# Side-chain replacements in a minibinder against a protease fibronectin type-III domain

A phenylalanine on one of the target's strands lay at the center of the site, ringed by hydrophobic side chains from a 64-residue minibinder. The target was a subtilisin-like protease fibronectin type-III domain-containing protein from the PACMAD clade.

Target sequence: MQIAALTKRHSSDSACGANRTYDVAALNYPSFSVMFPAAGGTVKHTRTLTNVGPPGTYKVTAASAAAAGSTPITVDVEPKTLSFSKAGEKQTYTVSFTAGGMPSGTNGFGRLVWSGDRHVVASPIAATWT

Starting binder: SIKAQLIYEDGTKKDLIGEIIFESNNYLMFLSEEGFAVFKKEDGKLILVDEFIKEKDKAYLKIQ

All complexes were modeled, and all binding outcomes were predicted from them rather than measured. At the start, that phenylalanine, target F109, met binder F22, Y27, M29, V38, E51 and I53. Each variant was made from the running best, initially the starting binder.

## 1. Y27K/I53Y

Binder Y27, on strand 3, rested against target N107 and F109, while loop residue I53 touched A68 and F109. Against the target, the Y27K/I53Y form was predicted to perform far worse than the running best. No reliable binding arrangement emerged. Losing an aromatic ring beside F109 may have hurt, but this variant did not separate the replacements.

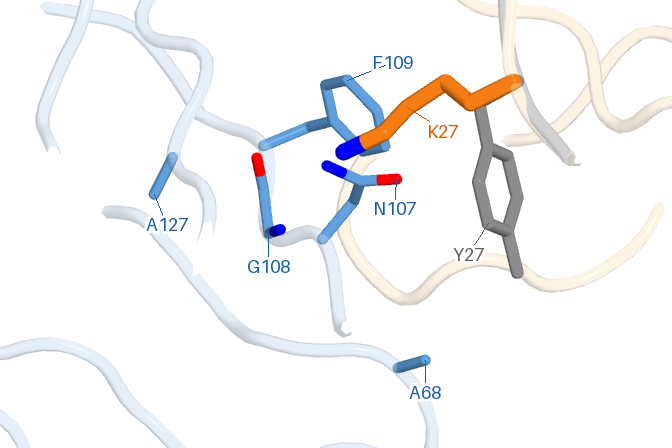
Y27K laid onto the earlier pose near target A68, N107 and F109, with the old side chain gray, the new one orange and target residues blue. Each close-up shows one of several predicted models, with close polar atoms joined by dashes; a bond that most other predictions lack is treated as absent in the text.

## 2. G35L/F36V

Binder loop residue G35 grazed target Y22, and F36, on strand 4, lay against R111, S123 and P124. Introducing G35L/F36V gave much looser predicted binding. The binder could not be placed with confidence. Valine may have left the ring's space unfilled, or the loop may have needed glycine's flexibility.

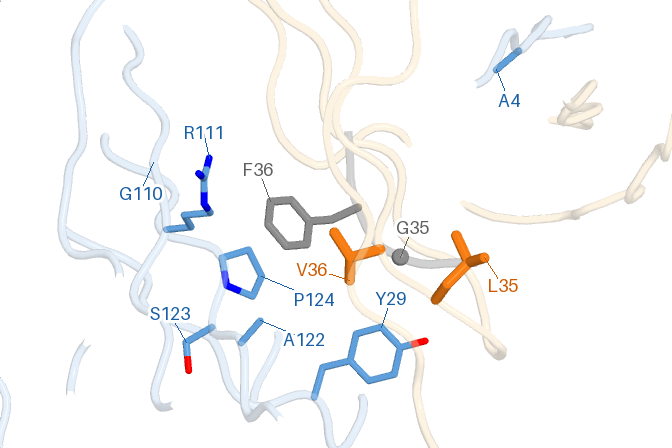
G35L/F36V with target R111, S123 and P124.

## 3. A37L/L48A

Binder A37, on strand 4, sat against target I3, which L48, on strand 5, only brushed. Modeled binding after A37L/L48A was worse than that of the running best. The binder shifted, neither new residue held a contact, and binder F36 lost target S123. Leucine was possibly too large for the alanine's place.

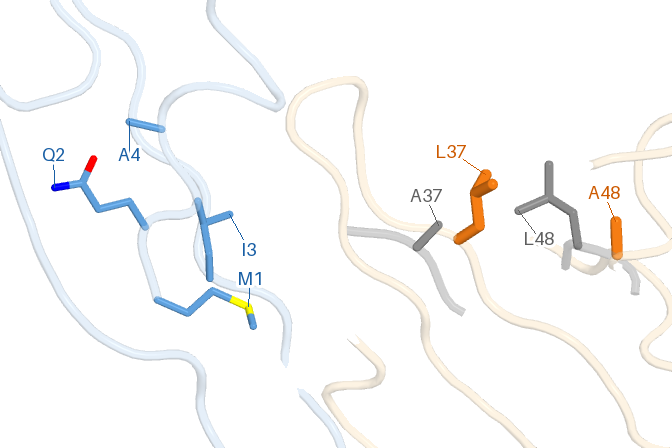
A37L/L48A with target M1, Q2, I3 and A4.

## 4. F30V/F52W

Binder F30, on strand 3, had no consistent target partner, and loop residue F52 touched target A66. The F30V/F52W variant's predicted affinity was roughly maintained, and it was not kept. The binder docked differently, with W52 against target R111, V113, V120 and A122 and V30 still unengaged. The new contacts apparently amounted to an even trade.

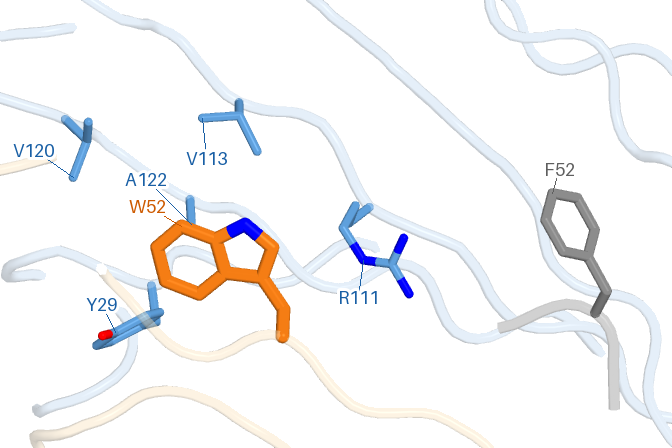
F52W near target R111, V113, V120 and A122, with the old binder laid onto the new pose.

## 5. K14E

Binder K14, on strand 2, made no lasting contact with the target. With K14E in place, the modeled binder plausibly bound about as well, and lysine stayed. In a shifted arrangement, E14 touched target T7 and hydrogen-bonded to the R9 backbone, while binder F52 reached F109. The contacts did not explain the lack of gain.

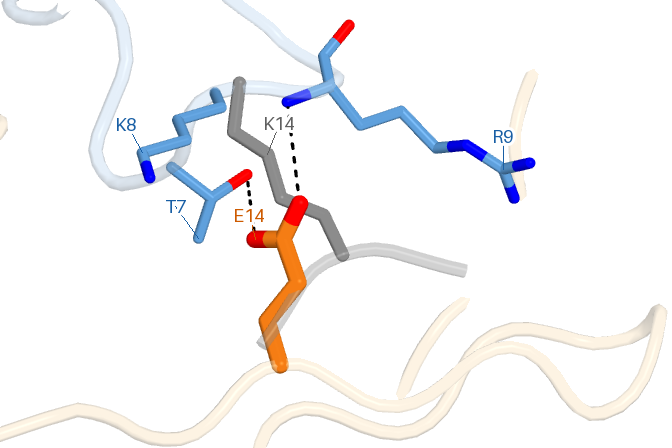
K14E with target T7, K8 and R9.

## 6. F22S

Binder F22, on strand 2, nestled among target N107, F109 and A126. In the prediction, the F22S mutant looked like a large step backward. No dependable complex was found. A small, polar serine presumably could not replace the ring's broad hydrophobic surface.

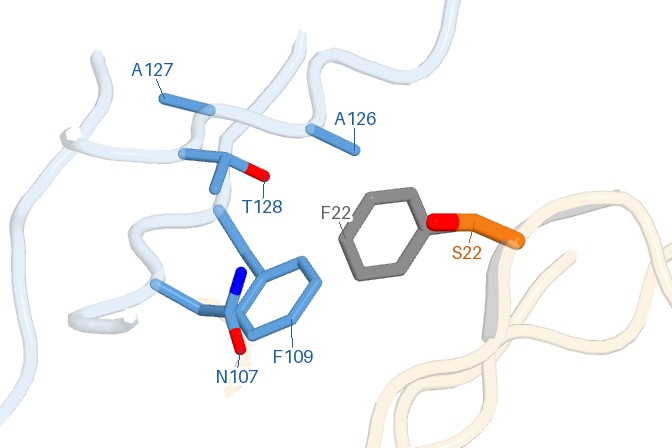
F22S laid onto the earlier pose near target N107, F109 and A126.

## 7. A37Q/L48Y

Binder A37 contacted target I3, with L48 at the fringe of the same residue. The A37Q/L48Y form was predicted to perform far worse than the running best. Its placement on the target was uncertain. Both replacements added bulk, so either could have crowded I3.

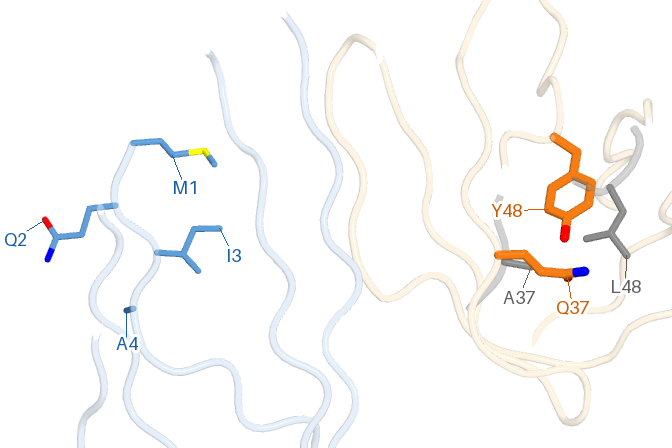
A37Q/L48Y with target M1 through A4.

## 8. E34L

Binder loop residue E34 skimmed target I3, A4, K8, N19 and Y22. Introducing E34L left computed binding about steady, and it was not carried forward. The binder shifted and its L31 met target Y29, but L34 found no regular partner, suggesting that a hydrophobic side chain had little to bury against there.

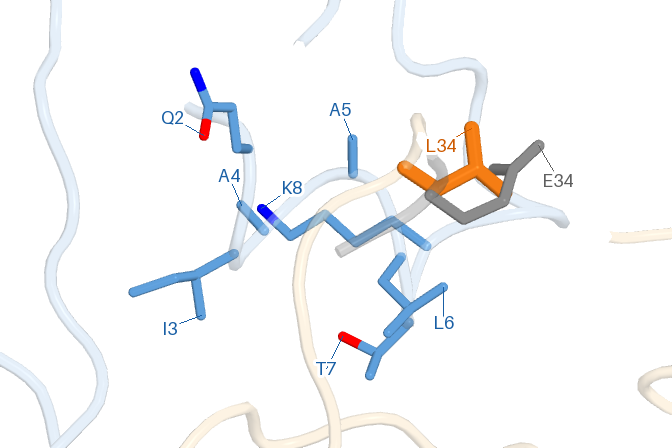
E34L with target Q2 through K8.

## 9. V38P/I53G

Binder V38, on strand 4, leaned on target F109, and I53 touched both A68 and F109. Predicted binding after V38P/I53G was on par with that of the running best, which remained in place. P38 still met F109, whereas G53 lost contact. The binder shifted, bringing its Y8 to target K8 and R9 and its L16 to target L6, which perhaps offset the loss.

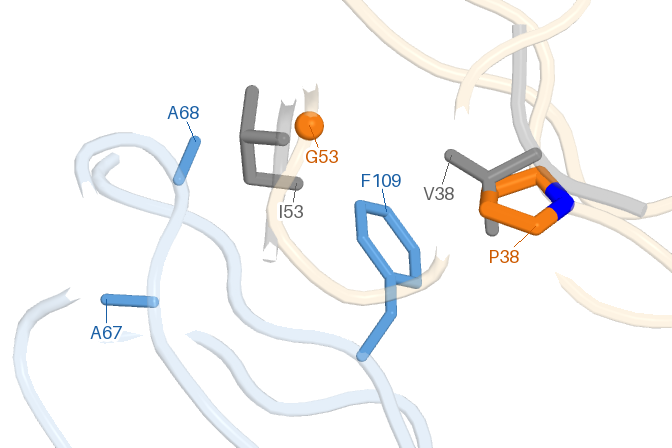
V38P/I53G with target A67, A68 and F109.

## 10. F22P

This replacement removed the binder ring that lay against target N107, F109 and A126. The F22P variant's predicted affinity decreased sharply. No convincing docking emerged. Proline could have distorted strand 2, but the similar result with serine pointed to the missing ring as a shared cause.

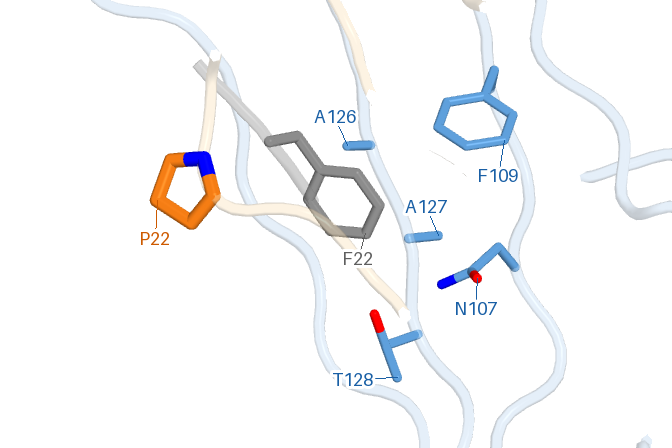
F22P laid onto the earlier pose near target N107, F109 and A126.

## 11. M29F/F52M

Binder M29, on strand 3, spanned target F109 and P124, while F52 touched A66. With M29F/F52M in place, the binder was predicted to bind far worse. It had no well-defined position on the target. A rigid ring may not have fitted where flexible methionine did, although neither replacement was tested alone.

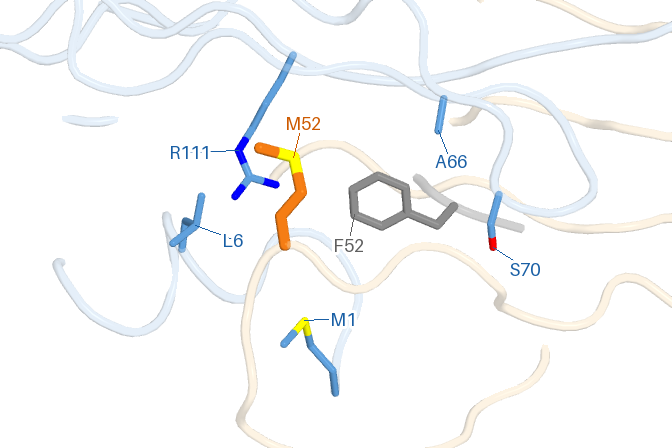
F52M laid onto the earlier pose near target A66, S70 and R111.

## 12. A37I

The methyl group of binder A37 rested against target I3. As modeled, the A37I mutant looked like a step backward. The binder docked differently, and I37 kept no stable contact. Together with the leucine and glutamine variants, this single replacement suggested limited room at position 37.

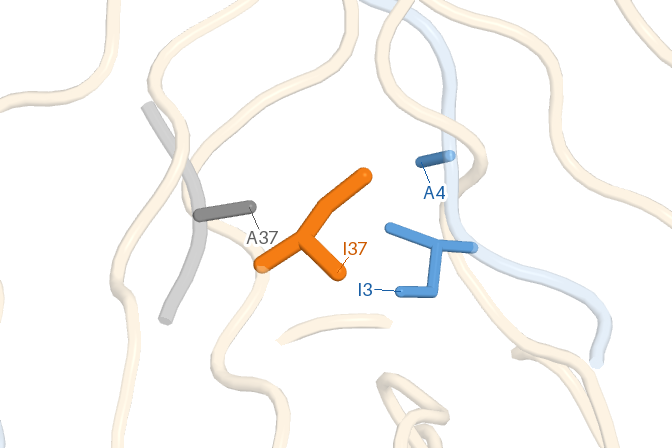
A37I with target I3 and A4.

## 13. Y8W

Binder Y8, on strand 1, had no persistent target contact. Against the target, the Y8W form was predicted to perform better, and it became the running best. W8 lay along target T7, K8 and R9. As the binder shifted, its D10 formed a salt bridge with R9, its T12 touched R9, and its K14 hydrogen-bonded to the backbone of target L6. The larger indole probably anchored this stretch and brought its neighbors within reach.

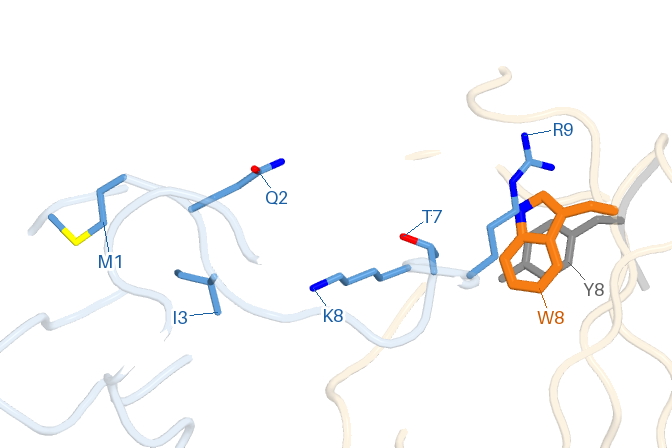
Y8W with target T7, K8 and R9.

## 14. E33L

In the running best, binder loop residue E33 touched target V24. Introducing E33L left predicted binding about the same, so glutamate stayed. L33 met target Y22 and L27, while binder A37 lost target L6. The hydrophobic gains and losses may have canceled.

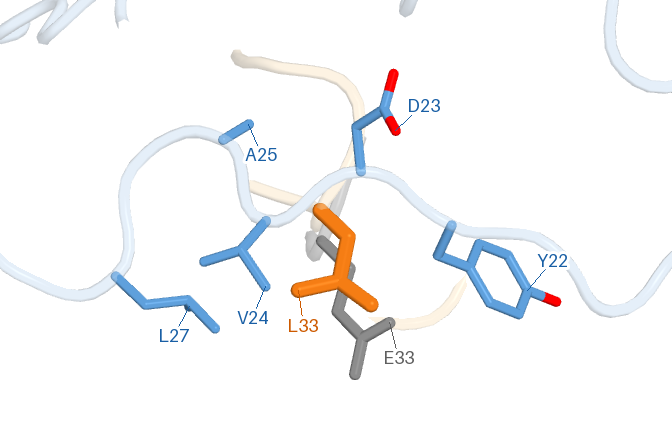
E33L with target Y22, V24 and L27.

## 15. D10E/I53Y

Binder loop residue D10 formed a salt bridge with target R9, and I53 lay against A68 and F109. Computed binding after D10E/I53Y was better than that of the running best, and both replacements were carried forward with Y8W.

E10 kept the salt bridge. Y53 covered target A66, A67, A68 and F109 and hydrogen-bonded to the backbones of A66 and F109. Binder L6 and E34 gained target T7 and A5, respectively, while binder A37 lost target L6. Tyrosine's combination of ring and hydroxyl seemed suited to this alanine-rich strand, though the gain belonged to the pair. In hindsight, Y27K was the likelier liability in variant 1, allowing for the different background.

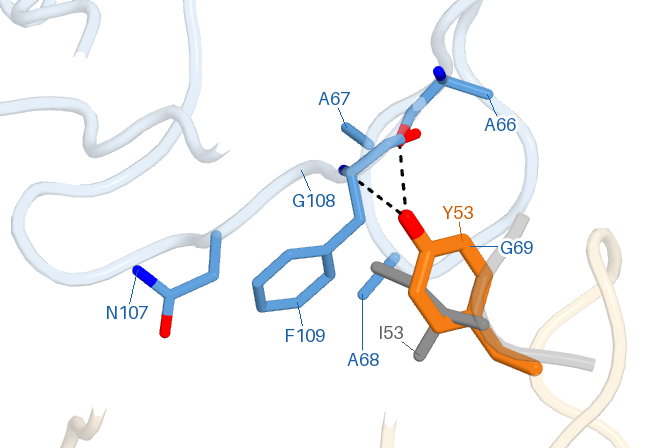
I53Y with target A66, A67, A68 and F109.

## 16. V38I

Binder V38 sat against target F109, and isoleucine added a single carbon. The V38I variant's predicted affinity decreased greatly. I38 still touched F109, so the contacts did not explain the drop. A tight space was one possibility, consistent with the tolerance of compact proline in variant 9.

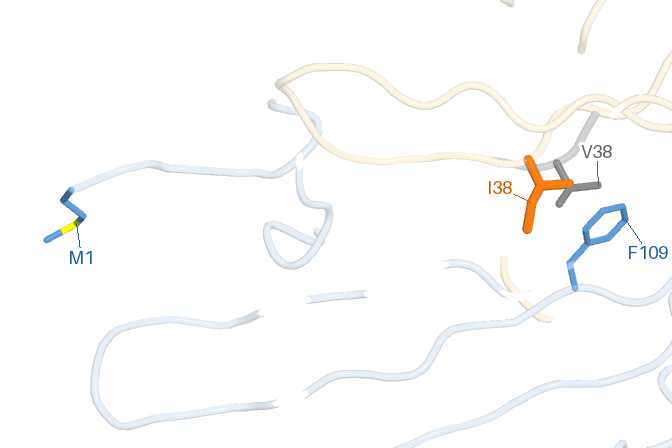
V38I with target M1 and F109.

## 17. F36T

Binder F36 now contacted target I3, R111 and P124 and shared a backbone-to-backbone hydrogen bond with I3. With F36T in place, the modeled binder bound worse. T36 retained only P124. Binder K14 lost its hydrogen bonds to target A5 and L6, and binder E34 lost A5. The ring probably helped hold the target's N-terminal segment against the binder.

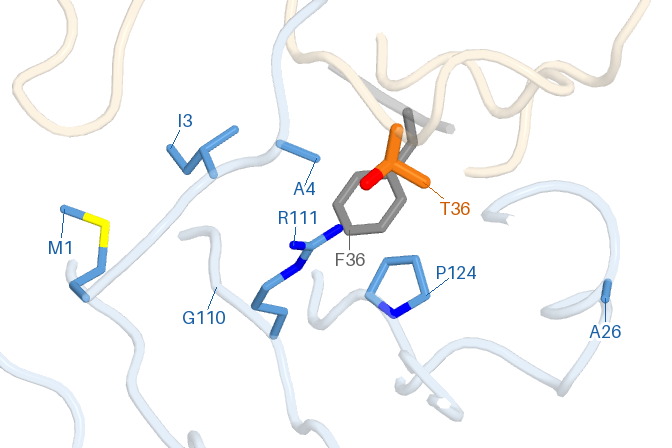
F36T with target I3, R111 and P124.

## 18. Y53R

Binder Y53 lay across target A66 through A68 and F109, hydrogen-bonding to the backbone. In the prediction, the Y53R mutant looked like a major step backward. R53 held no contact, the binder shifted, and its L6 and E34 lost target T7 and A5. A flexible, charged side chain likely matched this nonpolar patch poorly.

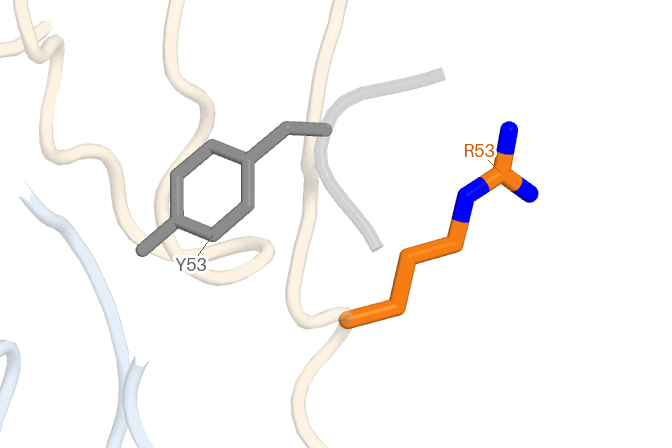
Y53R with the old binder laid onto the new pose and no target residue close enough to draw.

## What this target wants from a binder

The best design overall was variant 15, carrying Y8W/D10E/I53Y. Its interface was modeled with confidence, and it was predicted to bind far better than the starting binder.

Final binder: SIKAQLIWEEGTKKDLIGEIIFESNNYLMFLSEEGFAVFKKEDGKLILVDEFYKEKDKAYLKIQ

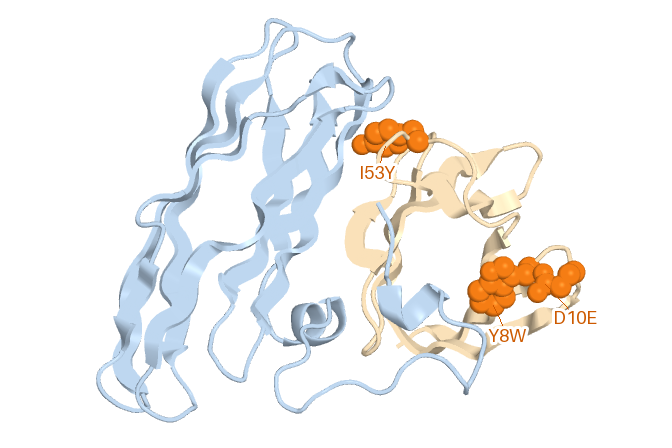
The final complex, with the target pale blue, the binder pale orange and the Y8W/D10E/I53Y side chains as orange spheres.

The predictions favored a hydrophobic cradle around target F109, built from aromatic F22 and Y27, flexible M29, compact V38 and a tyrosine at 53 that also reached the target backbone. The evidence for Y27 and M29 came only from paired replacements.

Along the target's N-terminal segment, they favored a large aromatic at binder position 8, phenylalanine at 36 and a small residue at 37. An acidic side chain at 10 paired with target R9, and binder K14 supplied hydrogen bonds to the nearby backbone.

Leucine at binder position 33 or 34 offered no predicted benefit. The models argued against removing the rings at 22 and 36, enlarging 37 or 38, and placing arginine at 53.